A nanobody against an aldehyde-activating protein

The target is an aldehyde-activating protein from Pseudomonadota, or possibly one domain of it: MTTQTYHGSCHCGQVRYEVDLDPAKLSGGKCNCSICRKTRNWSTSVQPGAFRLLSGEGAVTDYQFGTMSMHWPFCSRCGVRSYGHGDIPEMGGAFYSVQLACLDDIDDALLAAAPVTTCDGKGNDWMHPASPDQQKFL

The binder is a nanobody, which starts as: QVQLQESGGGLVQPGGSLRLSCAASGSDISHLFMGWYRQAPGKQRELVAAINFGGTTNYADSVKGRFTISRDNAKNTVYLQMNSLKPEDTAVYYCTAIELEYLRRYWGQGTQVTVSS

Computed backbone of the complex, before any changes:
């Protein structure tokens, strides 16, 4: 019902941020597409106003590909990609996403209860879940 | 490779209507973000309307309530219904598609829409 502020970070602590989430509506997305599979993506997205980078802007390597409208910053020291963001008009404009595993002060019980939505991005079938076998390794 | 071909442009009087079509080949549009952009002479190309593969639509403020984007997955075609056209809508209209696996964007060649008395 009410948003709360959570804190996320990379492993070494250079990258730190705040994110406002409603714990009653928390859900996590996973996808079998190549970038999501390789980064072990488990994330939730927010509007830009709900995200605040506290430190580490100069300590990331910002991976981009394709249209170059999506940003995948990973910590240059420890390699952890604790958040991402993009601005693609066709997808509704600007957003941030946070890796749920990188939130430092969220209850494990809340994470365990959060619904997981999977997407078959490898098959370009984004409205359908990844296969049951694929879900075992996402 | 996705190929996009627009049709349906032309000359129309203010207040008139046109329906643009974008026929796709080389990929199934049911799995793509589809959209329409326009470019007036001397202006930058701007988003007009977009539709995701789940049917959620997004419109530029200047066309809300007048334009409707839709898709027919069986025909592999996206449409832009343009009503209550104004001289400011005069532009080349481009169909676009984005596949999300590698964020590749494809463009059509464009179709001219001219709104004048």
């Amino acid at each position: 019902m009410t948003t709360q502020t959570y804190h996320g970070s990379c492993h070494c602590g250079q990258v730190r941020y705040e994110v406002d989430l409603d714990p009653a509506k928390l859900s996590g997305g996973k996808c079998n597409c190549s970038i999501c599979r390789k980064t072990r993506n488990w994330s939730t997205s927010v509007q830009p106003g709900a995200f605040r980078l506290l430190s580490g802007e100069g300590a990331v390597t910002d991976y981009q590909f394709g249209t170059m409208s999506m940003h995948w910053p990973f910590c240059s020291r420890c390699g952890v990609r604790s958040y991402g963001h993009g601005d693609i008009p066709e997808m509704g404009g600007a957003f941030y996403s946070v890796q749920l595993a990188c939130l430092d002060d969220i209850d494990d019980a809340l994470l365990a209860a959060a619904p997981v939505t999977t997407c078959d991005g490898k098959g370009n079938d984004w409205m359908h879940p990844a296969s049951p076998d694929q879900q075992k390794f996402l | 490779q996705v190929q996009l071909q627009e049709s349906g442009g032309g000359l129309v009087q203010p207040g008139g209507s046109l329906r643009l079509s974008c026929a796709a080949s080389g990929s199934d549009i049911s799995h793509l973000f589809m959209g329409w952009y326009r470019q007036a002479p001397g202006k930058q190309r701007e988003l007009v309307a977009a539709i995701n593969f789940g049917g959620t639509t997004n419109y530029a403020d200047s066309v809300k309530g007048r334009f409707t984007i839709s898709r027919d997955n069986a025909k592999n075609t996206v449409y832009l219904q343009m009503n209550s056209l104004k001289p400011e809508d005069t532009a080349v209209y481009y169909c676009t598609a984005i596949e999300l696996e590698y964020l590749r964007r494809y463009w059509g060649q464009g179709t001219q829409v001219t709104v004048s008395s």

Residues are numbered sequentially along each chain, without an antibody scheme. All structures and changes in binding described here are computed predictions, not experimental observations.

The site consists mostly of loops. Target Glu90 forms a hydrogen bond with binder Tyr37 and a salt bridge with binder Arg105, and is flanked by the binder's Phe33, Leu47, Ala50 and Ile98. The target stretch from Asn124 to Met127 meets binder His31, Phe53 and Leu100. The binder's CDR3 also reaches target Cys33 and Ser34, and a patch around target Phe65 and Met70. Each step alters the parent, the best design so far, and is compared with it.

Step 1, L103T, is predicted to weaken binding. In the parent, this CDR3 leucine rests against target Phe65 and Met70 and shares a backbone hydrogen bond with target Thr67. The variant cannot be placed reliably, but threonine is plausibly a poor match for the nonpolar patch.

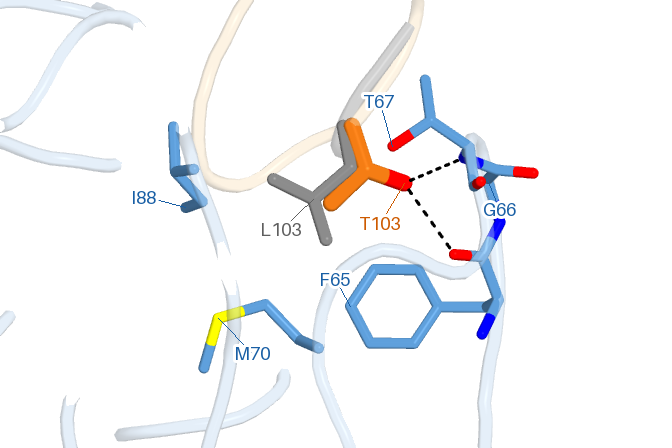
L103T near target Phe65, Thr67 and Met70, with the old side chain in gray, the new one in orange and target residues in blue. Only one of the repeated predictions is pictured each time, with dashes for its possible hydrogen bonds; the text goes by what most predictions agree on, which may be fewer bonds.

Step 2, I98R, is predicted to be strongly deleterious. Ile98 of CDR3 lies against target Glu90, and no dependable arrangement emerges with arginine. Although the charges are complementary, binder Arg105 already pairs with this glutamate, and there may be no room for another long cation.

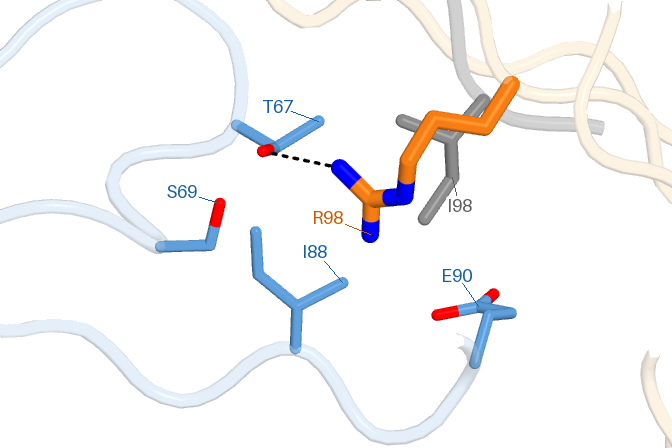
I98R with target Thr67, Ile88 and Glu90.

The A50R variant of step 3 is expected to be a weaker binder. Ala50 in CDR2 also borders target Glu90. The variant's binding mode is uncertain, but arginine probably crowds a space that suits a methyl group.

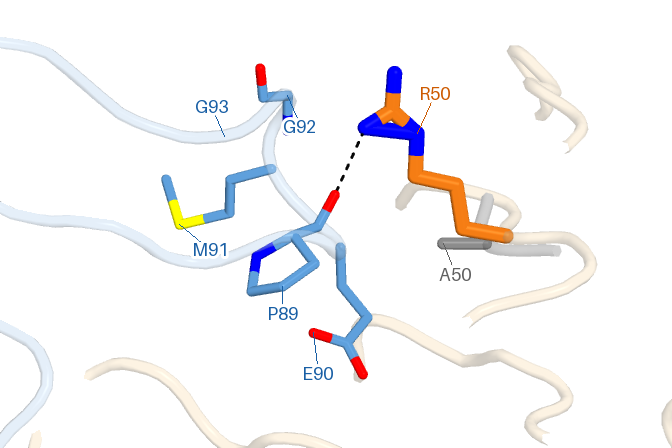
A50R beside the target segment from Pro89 to Gly93.

In step 4, L100P is predicted to be deleterious. Leu100 of CDR3 leans on target Trp126, whereas the proline variant has no well-defined placement. Proline restricts the backbone and removes an amide hydrogen, either of which could disturb the loop.

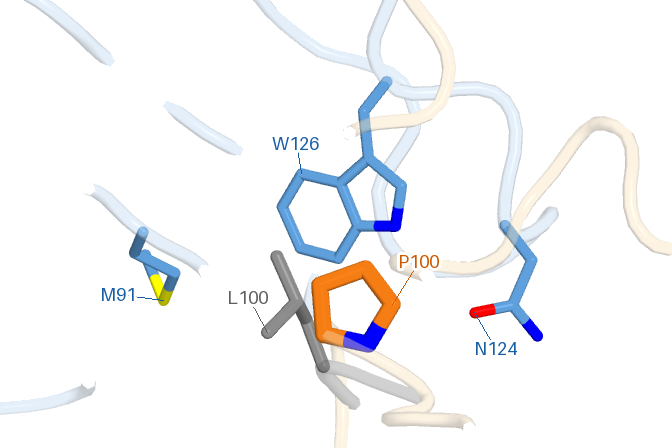
L100P laid onto the parent's pose, with target Met91, Asn124 and Trp126.

Step 5, L100V, is predicted to be neutral. Valine keeps the contact with target Trp126 and adds target Gly121 and Asn124, while the binder backbone at positions 100 and 101 gains hydrogen bonds to Asn124. The added contacts bring no evident advantage, and the starting design remains the parent.

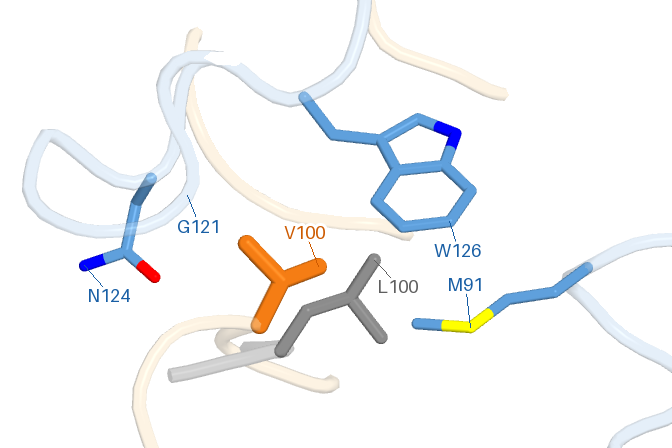
L100V with target Gly121, Asn124 and Trp126.

Step 6, N52L, is predicted to strengthen binding. Asn52 of CDR2 has no lasting target contact, whereas leucine settles against target Glu90. Binder Asn58 moves its hydrogen bond from the backbone of target Pro89 to that of Glu90, and binder Tyr102 gains one to target Ser34. A glutamate has a nonpolar stem as well as a charged tip, and leucine may help by covering it. N52L is carried forward.

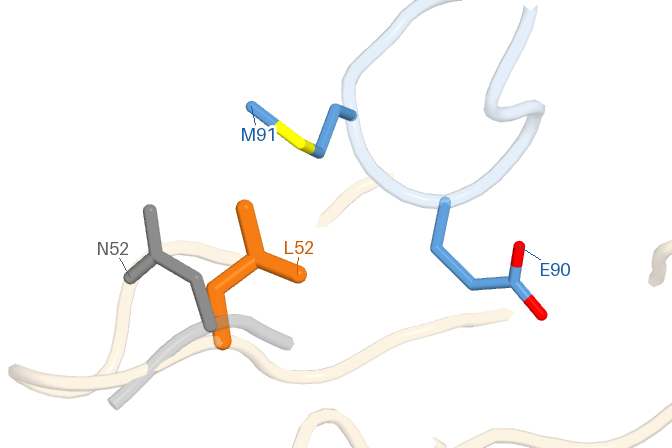
N52L beside target Glu90 and Met91.

With E101F, in step 7, the nanobody is expected to be a weaker binder. Glu101 of CDR3 touches target Cys33 and hydrogen-bonds to Ser34, including its backbone. The variant docks differently, with phenylalanine against target Ser45, Val46, Gln47 and Phe95. This suggests that the acidic side chain helps fix the binder's orientation.

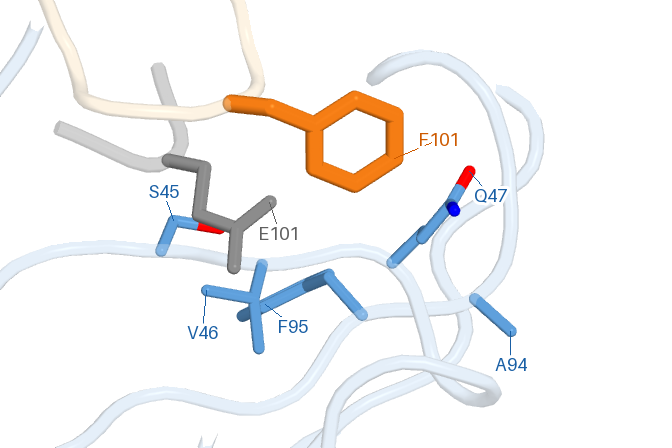
E101F with the parent laid onto the new pose, near target Ser45, Val46, Gln47 and Phe95.

Step 8, G54S, is predicted to weaken binding. Serine turns a glancing CDR2 contact with target Met127 into a fuller one, and new contacts appear at target Lys122, Asn124 and Asp125. However, binder His31 loses its hold on Asn124, and binder Glu101 loses a hydrogen bond to target Ser34. These losses may outweigh the gains.

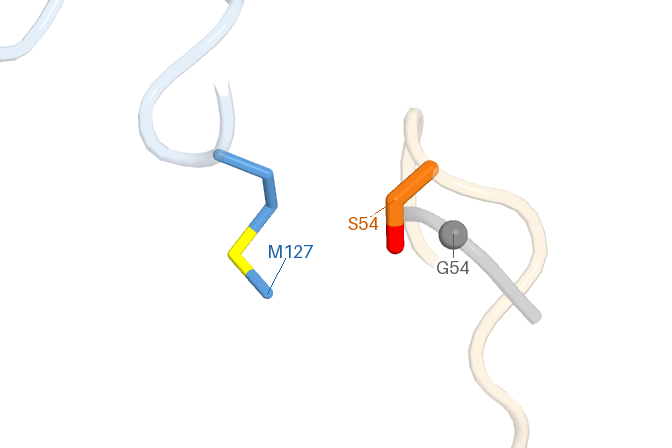
G54S beside target Met127.

The combination F53W+I98L in step 9 is predicted to be neutral. Phe53 of CDR2 spans target Trp126 and Met127, but tryptophan retains only Trp126. In CDR3, Leu98 merely grazes target Thr67, Ile88 and Glu90, where isoleucine sits firmly against Glu90. This step alone cannot separate the two effects, and the parent is unchanged.

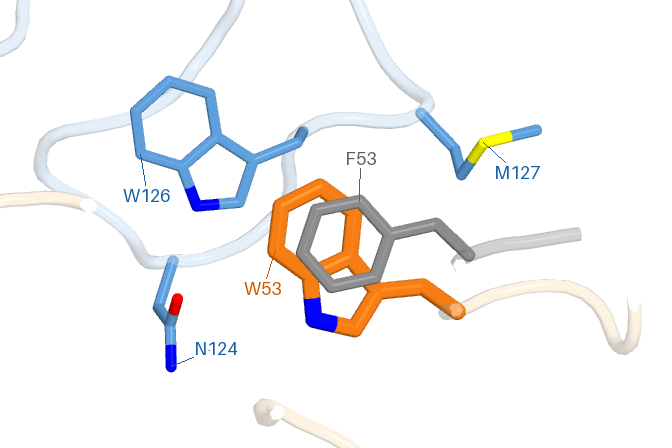
F53W with target Asn124, Trp126 and Met127.

Step 10, L103Y, is predicted to weaken binding greatly. The parent's Leu103 lies among target Phe65, Met70 and Trp72, and the tyrosine variant has no trustworthy pose. As both the smaller threonine and the larger tyrosine fare poorly, the patch seems to favor a nonpolar side chain of leucine's size.

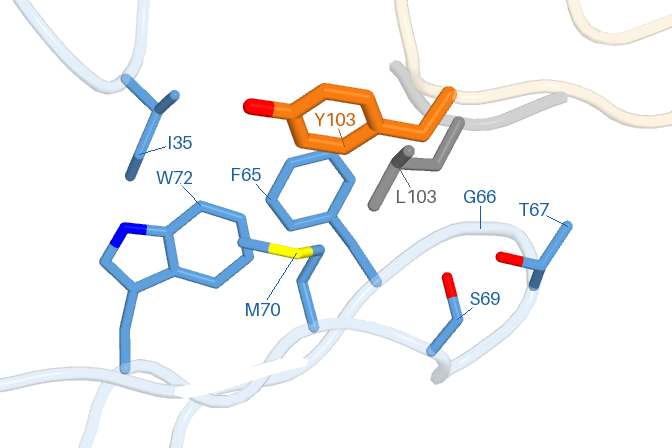
L103Y laid onto the parent's pose, with target Phe65, Thr67, Met70 and Trp72.

In step 11, I98L alone is predicted to be beneficial. Leucine again trades close contact with target Glu90 for a light touch on Thr67, Ile88 and Glu90, so the contacts do not explain the gain. Since step 9 has the same parent, F53W appears to cancel the benefit there. I98L joins N52L in the parent.

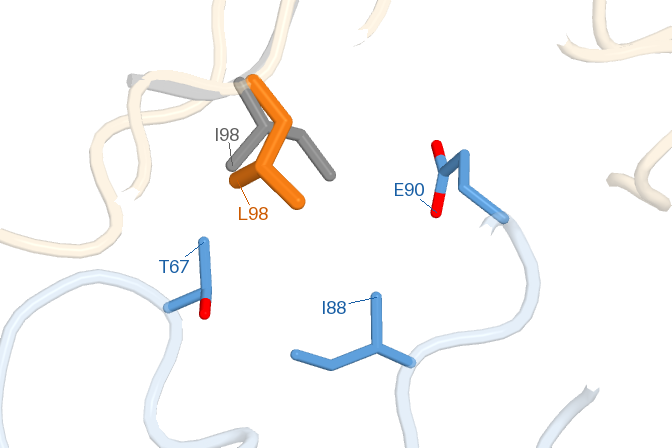
I98L with target Thr67, Ile88 and Glu90.

The H31L+R105N variant of step 12 is expected to be a much weaker binder. In the parent, His31 of CDR1 hydrogen-bonds to the backbone of target Asn124, and Arg105 of CDR3 forms the salt bridge with target Glu90. Neither new side chain can reproduce the old interaction, and the variant's placement is unresolved. Either change, or both, could be responsible.

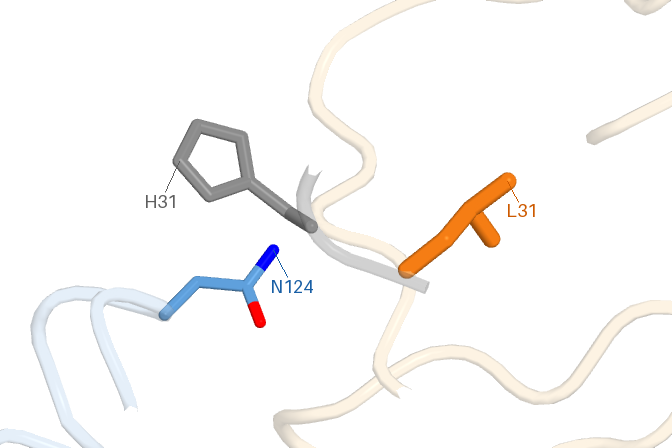
H31L laid onto the parent's pose, beside target Asn124.

Step 13, E101D, is predicted to strengthen binding. The shorter acid gives up contact with target Trp126 but keeps Cys33 and the hydrogen bond to the Ser34 backbone. It adds a further bond to Ser34 that this parent lacks, and binder Tyr102 comes to rest on that serine. Aspartate may position its carboxylate better against this helical part of the target. The change is kept.

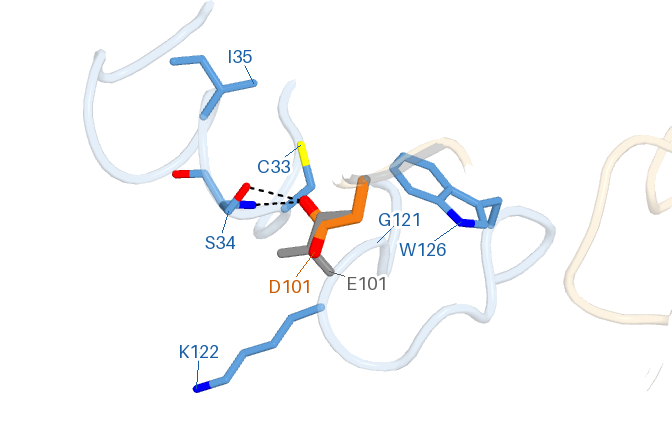
E101D with target Cys33, Ser34 and Trp126.

In step 14, L32Y+G54S is predicted to be beneficial. Ser54 again closes on target Met127, while CDR1 position 32 has no persistent target contact as either leucine or tyrosine. Tyr32 might shape the loop indirectly, but it is not tested alone and the parent has changed since step 8, so neither change can take the credit. Both are carried forward.

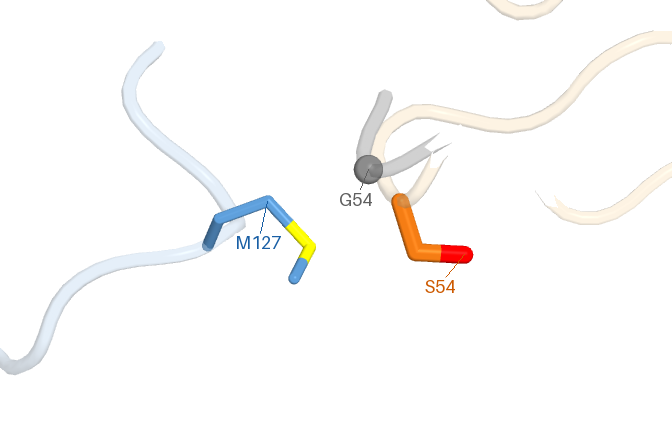
G54S next to target Met127.

Step 15, D101R, is predicted to be strongly deleterious. Arginine leaves target Cys33 and Ser34 for Lys122 and Asn124, hydrogen-bonding to the Lys122 backbone, and binder His31 loses its contacts with Asn124. Together with E101F, this suggests that new contacts elsewhere do not replace an acid directed at Ser34.

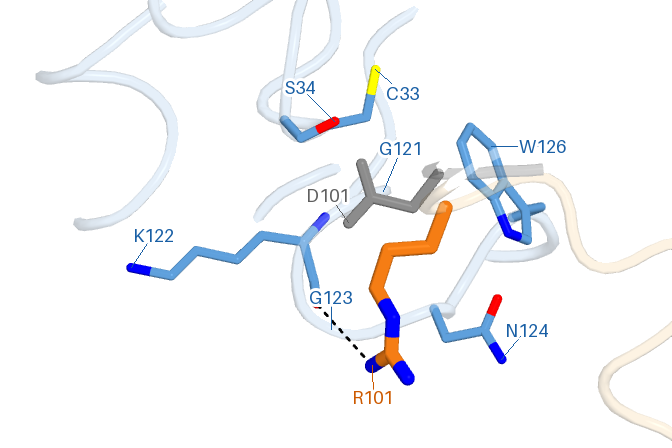
D101R with target Cys33, Ser34, Lys122 and Asn124.

L52K, in step 16, is predicted to weaken binding. Lysine only brushes target Glu90 and Met91. Binder Asn58 returns its hydrogen bond to the backbone of target Pro89, and binder His31 gains a backbone bond to target Asn124. Like asparagine, lysine apparently fails to cover Glu90 as leucine does.

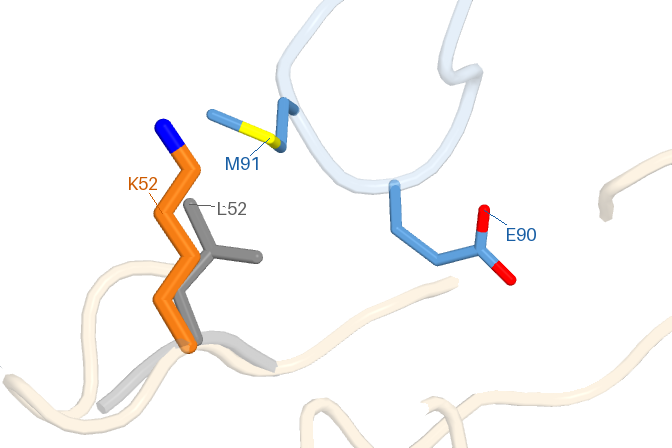
L52K beside target Glu90 and Met91.

Step 17 repeats L100V, which is now predicted to weaken binding greatly. Valine still touches target Trp126 and binder His31 gains a backbone hydrogen bond to target Asn124, so the contacts leave the loss unexplained. A change that is neutral in one parent can be costly in another, and Leu100 stays.

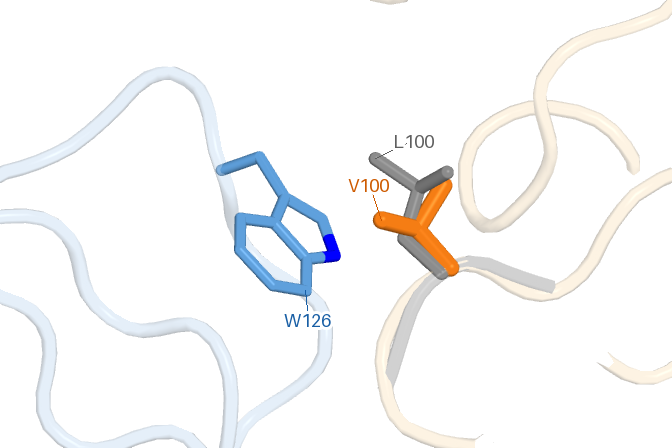
L100V beside target Trp126.

The best design is that of step 14, carrying L32Y+N52L+G54S+I98L+E101D. Its interface is modelled with confidence, and it is expected to be a much stronger binder than the starting nanobody. Its sequence is: QVQLQESGGGLVQPGGSLRLSCAASGSDISHYFMGWYRQAPGKQRELVAAILFSGTTNYADSVKGRFTISRDNAKNTVYLQMNSLKPEDTAVYYCTALELDYLRRYWGQGTQVTVSS

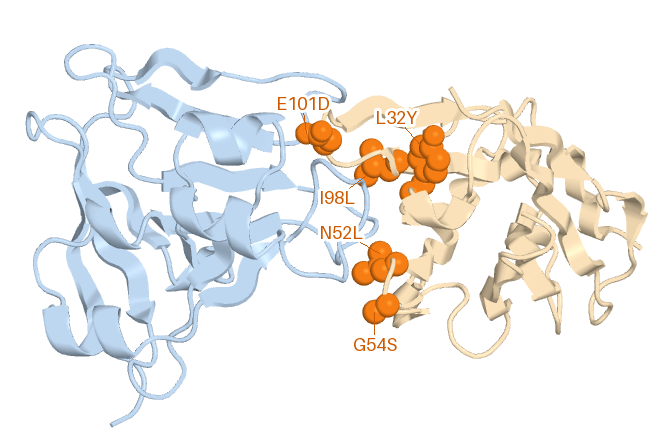
The final complex, with the target in pale blue, the binder in pale orange and side chains that differ from the start as orange spheres.

The predictions favor a binder that encloses target Glu90, with Tyr37 and Arg105 as polar partners, Asn58 on its backbone, and Leu47, Ala50 and Leu52 as nonpolar surroundings. Leucine is also preferred nearby at binder position 98. Position 101 calls for an acid, preferably aspartate, facing target Ser34, and position 103 for leucine against target Phe65, Met70 and Trp72. Binder His31, Phe53 and Leu100 cover the target stretch from Asn124 to Met127, joined by Ser54, which is favored only in a design that also has Tyr32.

The predictions disfavor long cations at binder positions 50, 52 and 98, despite the nearby negative charge, and an aromatic or basic residue at 101. They also argue against threonine or tyrosine at 103, proline or (in the final design) valine at 100, and giving up His31 and Arg105 together.